Q: The target is an archaeal aromatic ring hydroxylase: MVKEEEVWKVLRGIVDPEIGANLVDLGLIYEVRVDNGKDIYVKMTLTIPGCPLMNVLPAMVEEKLSQLEGVGKITVQLTFDPPWTPDRMSKELRELYGW

The starting antibody Fv, numbered sequentially along each chain, is: VH: EVQLQESGPSLVKPSQTLSLTCSVTGDSVGRGDNSWIRKFPGNKLEYMGYIYPFGSTNYHPSLKSRISITRDTSKNQYYLQLNSVTTEDTATYYCARDLYDYWGQGTSVTVSS VL: DIVLTQSPATLSVTPGDSVSLSCRASQSVQNLLHWYQQKSHESPRLLIKYATTLNSGIPSRFSGSGSGTDFTLSINSVETEDFGMYFCQQLYSTPWTFGGGTKLEIK

A: All structures and binding outcomes here are computed predictions, not measurements.

Q: The first candidate is light-chain W96Y in CDR-L3, where tryptophan rests against target loop residues I48 and P49. Would you expect it to help engagement?

A: No, predicted engagement is about the same, so the starting design remains the current lead. Tyrosine trades those nonpolar contacts for a hydrogen bond to the P49 backbone, apparently an even exchange.

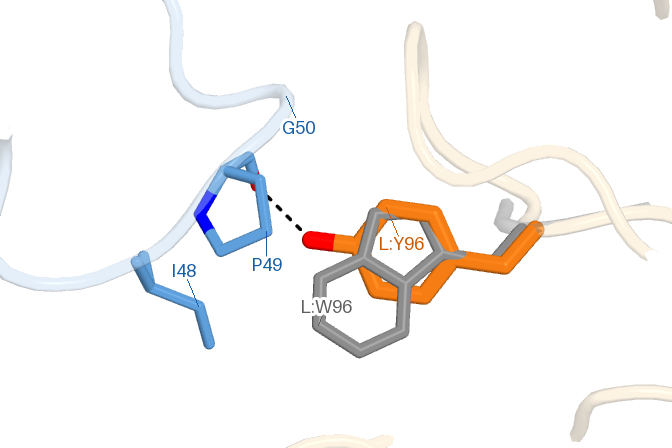
Light-chain W96Y beside target I48, P49 and G50, with the old side chain gray, the new one orange and target residues blue. Only one of the repeated predictions is pictured each time, with dashes for its possible hydrogen bonds; only those that persist from model to model count as bonds in the text.

Q: Heavy-chain D33, in CDR-H1, only grazes target I48. Would D33S bind better or worse?

A: Far worse, by prediction, and it is dropped. The complex cannot be placed reliably, and the faint original contact doesn't explain so large a loss.

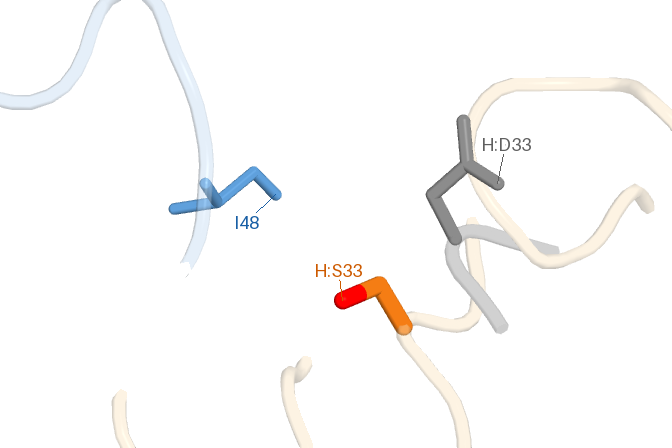
Heavy-chain D33S near target I48.

Q: Light-chain K49 is a framework residue without a steady target contact. Gain, loss or no change from K49F?

A: A large predicted loss, with no dependable binding arrangement, so lysine stays. Its positive charge may suit the nearby target D81, which phenylalanine cannot complement.

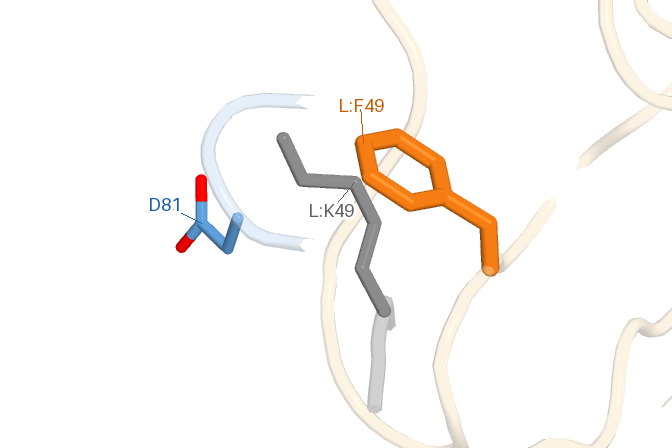
Light-chain K49F near target D81.

Q: Light-chain L32, in CDR-L1, lies against the target's helical M54 and loop residue F80. How does L32F look for binding?

A: Poor: predicted binding deteriorates, and leucine is kept. The modelled pose becomes uncertain, perhaps because a rigid ring fits this hydrophobic patch less well.

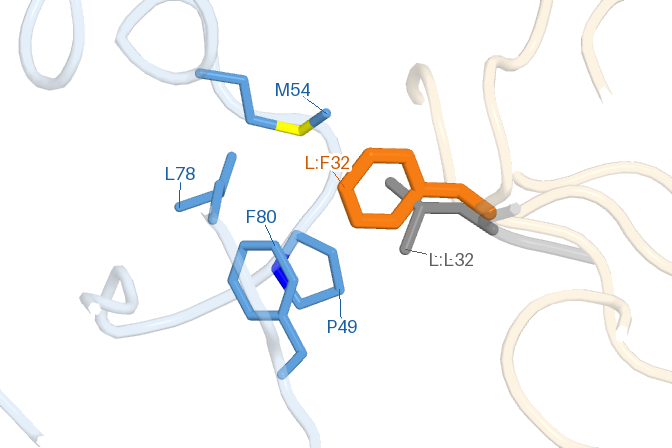
Light-chain L32F with target P49, M54, L78 and F80.

Q: Heavy-chain Y52, in CDR-H2, leans on target I48. Does Y52H enhance binding?

A: Yes, it enhances predicted binding and becomes the current lead. Histidine keeps I48 while touching and hydrogen-bonding to target T47, so the smaller polar ring seems to suit this loop. Heavy-chain D33 also settles against I48, while heavy-chain F54 loses contact with T47.

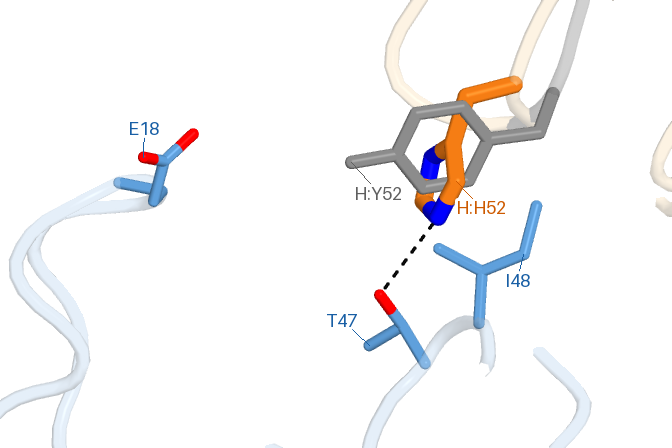
Heavy-chain Y52H with target E18, T47 and I48.

Q: Next, heavy-chain G30T is paired with light-chain W96Y. G30, in CDR-H1, brushes target W99, and W96 meets target I48 and P49. Does the pair weaken the hold?

A: No, the predicted hold becomes firmer, and both replacements enter the current lead. T30 hydrogen-bonds to W99, and Y96 to the P49 backbone. Since W96Y was neutral earlier, threonine's added polar group is a plausible cause, but G30T is never tried alone.

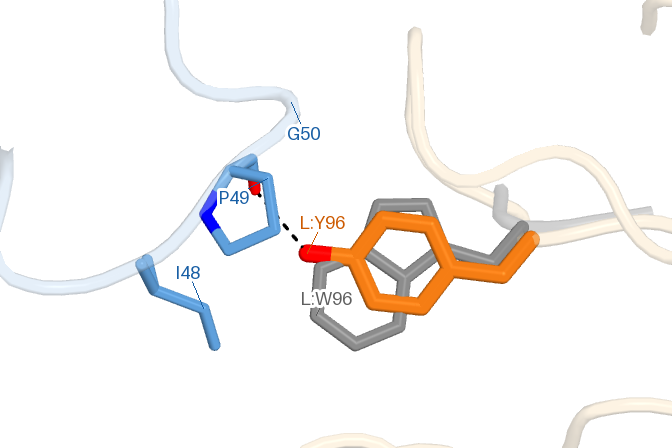
Light-chain W96Y, one of the paired replacements, with target I48, P49 and G50.

Q: Heavy-chain Y50, in CDR-H2, sits against target I48. Would you expect Y50R to help?

A: No, modelled engagement seems unaffected, and tyrosine stays. Arginine also contacts I48, suggesting that its long carbon stem can stand in for the ring.

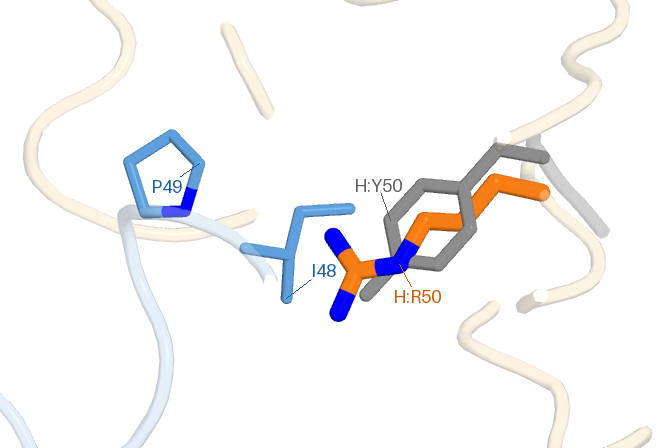
Heavy-chain Y50R with target I48 and P49.

Q: Back at light-chain L32, against target M54 and F80, would L32V bind better or worse than the current lead?

A: It is predicted to bind far worse, with no trustworthy pose, and is set aside. Valine may be too short to span the patch. With phenylalanine also losing, leucine's shape seems to matter beyond its hydrophobicity.

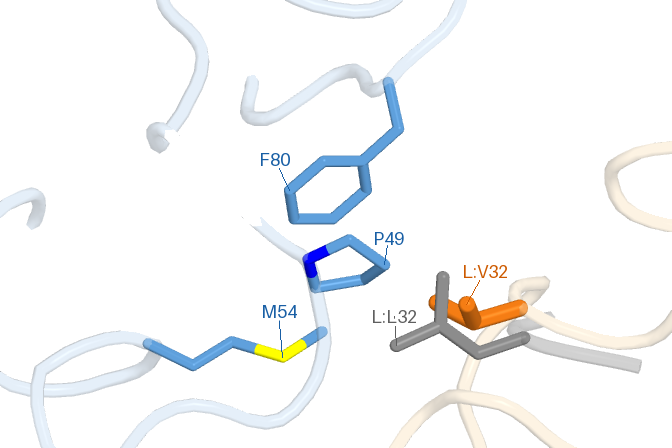
Light-chain L32V with target P49, M54 and F80.

Q: The next candidate combines heavy-chain D33P, heavy-chain L99V in CDR-H3 and light-chain Y92N in CDR-L3. The old residues contact target I48, P49 and M54, respectively. Gain, loss or no change?

A: A predicted gain, and all three join the current lead. P33 keeps I48 and V99 keeps P49, while N92 only skims target G50 and M54. Heavy-chain P53 loses target P86. Proline may stiffen CDR-H1 and offer I48 a less polar neighbor, but no single replacement can be credited.

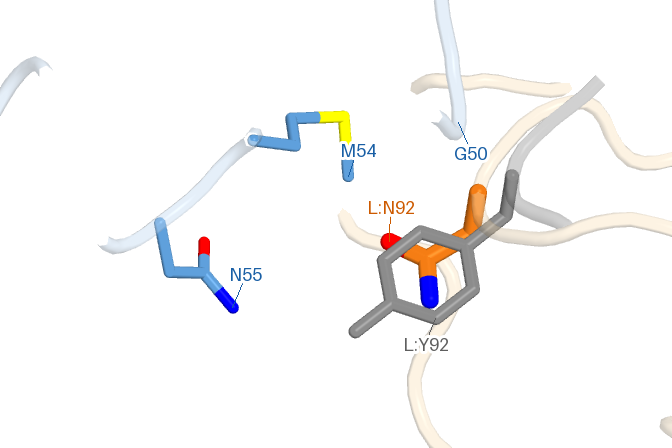
Light-chain Y92N, one of the combined replacements, with target G50, M54 and N55.

Q: Heavy-chain R31, in CDR-H1, touches target T85 and forms a salt bridge with helical D87. Light-chain L91 meets target P49 and bonds backbone to backbone with G50, while light-chain N92 skims G50 and M54. How do R31S, L91F and N92Y look together?

A: Very poor: predicted binding falls sharply, and none is kept. S31 only brushes target T85 and P86. F91 preserves leucine's contacts and Y92 regains M54, but heavy-chain H52 no longer rests against target T47. The missing salt bridge is a likely contributor, though not isolated.

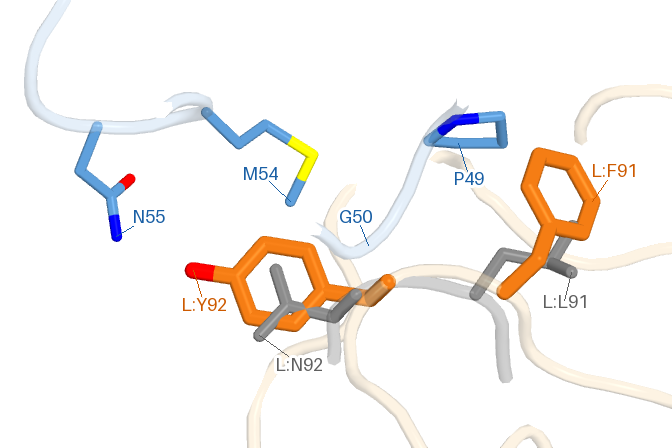
Light-chain L91F and N92Y with target P49, G50, M54 and N55.

Q: Heavy-chain F54, in CDR-H2, nestles among target I19, W84, M89, Y97 and W99. Does F54I enhance binding when combined with R31Y at the heavy chain's salt bridge to D87?

A: No, predicted binding is greatly reduced, and the current lead stands. Y31 touches and hydrogen-bonds to D87 but lacks a positive charge. I54 reaches only I19 and W99, probably underfilling the pocket. Heavy-chain P53 and Y100 pick up target P86 and P83, respectively, while heavy-chain V99 loses P49.

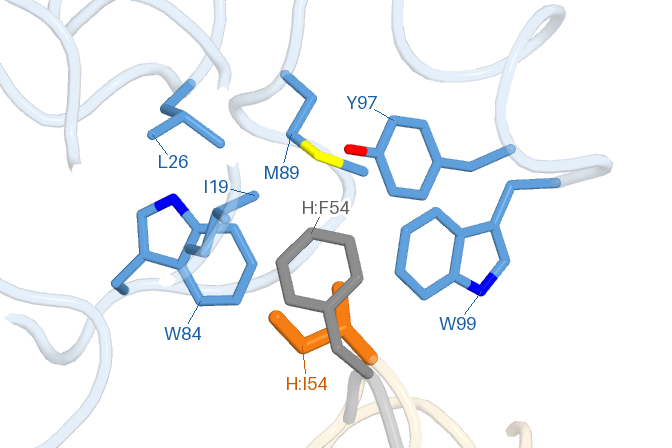
Heavy-chain F54I with target I19, L26, W84, M89, Y97 and W99.

Q: At the same salt bridge and pocket, do heavy-chain R31F and F54L weaken the hold?

A: Yes, the predicted hold is reduced, though less severely, and neither is kept. F31 merely grazes target W84 through D87. L54 retains the pocket contacts except W84, which may explain the milder loss. Neighboring residues shift much as before, with V99 moving from P49 to P83. Both candidates remove a charge and a ring together, so the costs cannot be separated.

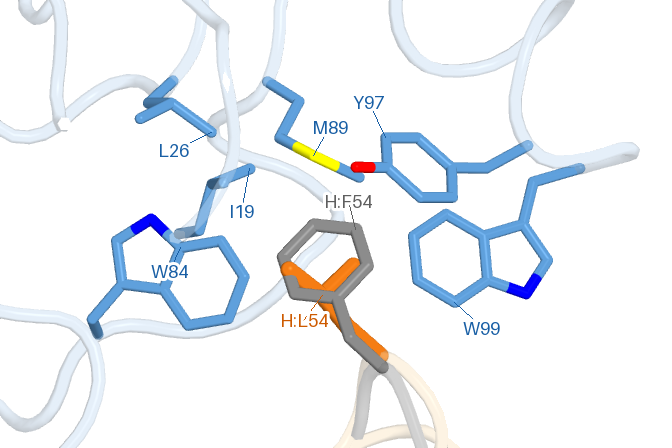
Heavy-chain F54L with target I19, L26, W84, M89, Y97 and W99.

Q: Light-chain Y96 now lies against target P49 and hydrogen-bonds to its backbone. Would you expect Y96N to help?

A: No, it is expected to hinder engagement badly, so tyrosine stays. Asparagine hardly reaches P49 or G50. Heavy-chain P53 and F54 lose target W84, although P53 gains W99 and heavy-chain Y100 finds P83 and the W84 backbone. Since tryptophan and tyrosine both serve here, a large ring probably supports the fit.

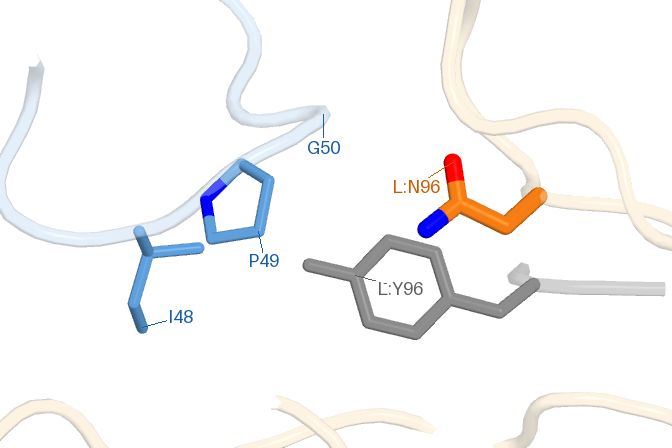
Light-chain Y96N with target I48, P49 and G50.

Q: In CDR-L3, light-chain N92, S93 and T94 all brush target G50, and N92 also M54. Would N92Y, S93D and T94I together bind better or worse?

A: Far worse in the prediction, and all are discarded. Y92 meets M54, while D93 and I94 remain marginal. Heavy-chain P53 regains target P86, but light-chain Y96 stops resting on P49, as does heavy-chain H52 on T47. The altered loop may unsettle the fit, though the responsible replacement is unclear.

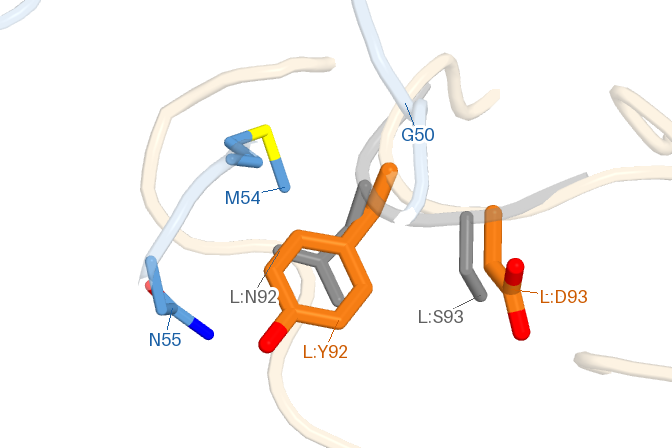
Light-chain N92Y and S93D with target G50, M54 and N55.

Q: Light-chain T94 has only that faint contact with target G50. Gain, loss or no change from T94L?

A: Essentially no predicted change, so threonine stays. Leucine makes fuller contact with G50, but heavy-chain H52 loses target I48, which may offset it.

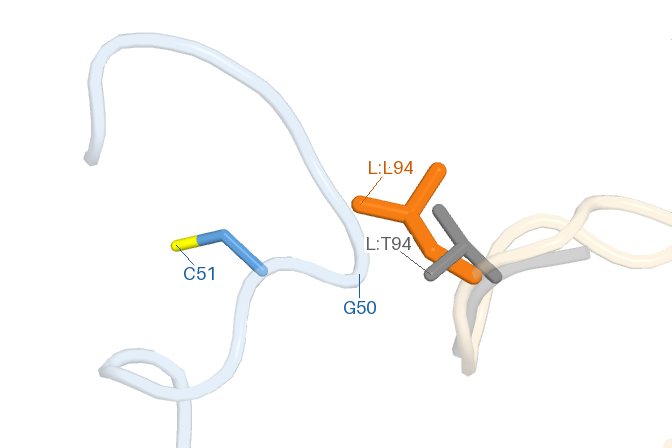
Light-chain T94L with target G50 and C51.

Q: Which design comes out best overall?

A: The current lead, with heavy-chain G30T, D33P, Y52H and L99V and light-chain Y92N and W96Y. It is predicted to bind far better than the start, with a confidently modelled interface. Its sequence is: VH: EVQLQESGPSLVKPSQTLSLTCSVTGDSVTRGPNSWIRKFPGNKLEYMGYIHPFGSTNYHPSLKSRISITRDTSKNQYYLQLNSVTTEDTATYYCARDVYDYWGQGTSVTVSS VL: DIVLTQSPATLSVTPGDSVSLSCRASQSVQNLLHWYQQKSHESPRLLIKYATTLNSGIPSRFSGSGSGTDFTLSINSVETEDFGMYFCQQLNSTPYTFGGGTKLEIK

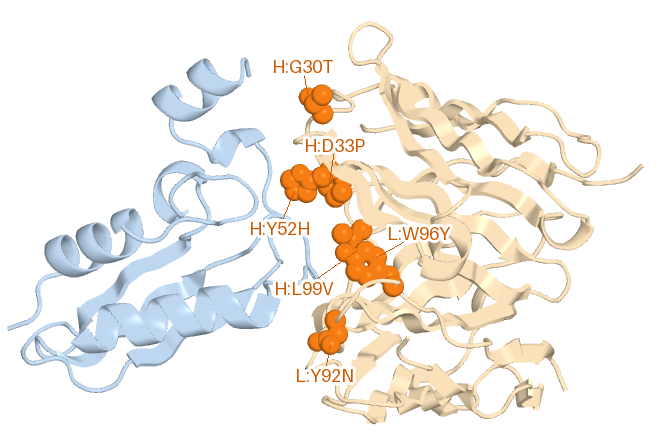
The final complex, with the target pale blue, the binder pale orange and side chains that differ from the start as orange spheres.

Q: What does this target want from a binder?

A: The predictions favor a close fit around the target's T47 to G50 loop. Heavy-chain P33, Y50 and H52 surround I48, with histidine hydrogen-bonding to T47 and arginine tolerated at 50. Heavy-chain V99 and light-chain L91 and Y96 cover P49, with L91 also bonding to the G50 backbone. Light-chain 96 appears to need a large aromatic side chain.

Beyond that loop, they favor heavy-chain F54 in the largely aromatic pocket, heavy-chain T30 bonding to W99, and light-chain L32 against M54 and F80. Positive charges face the target's aspartates: heavy-chain R31 pairs with D87, and in the final model light-chain K49 pairs with D81, which light-chain Y50 also touches.

They disfavor serine at heavy-chain 33 and, in the light chain, phenylalanine at 49, phenylalanine or valine at 32, and asparagine at 96. Replacing heavy-chain R31 or F54, or restoring light-chain Y92, also looks risky, though that evidence comes only from combined replacements.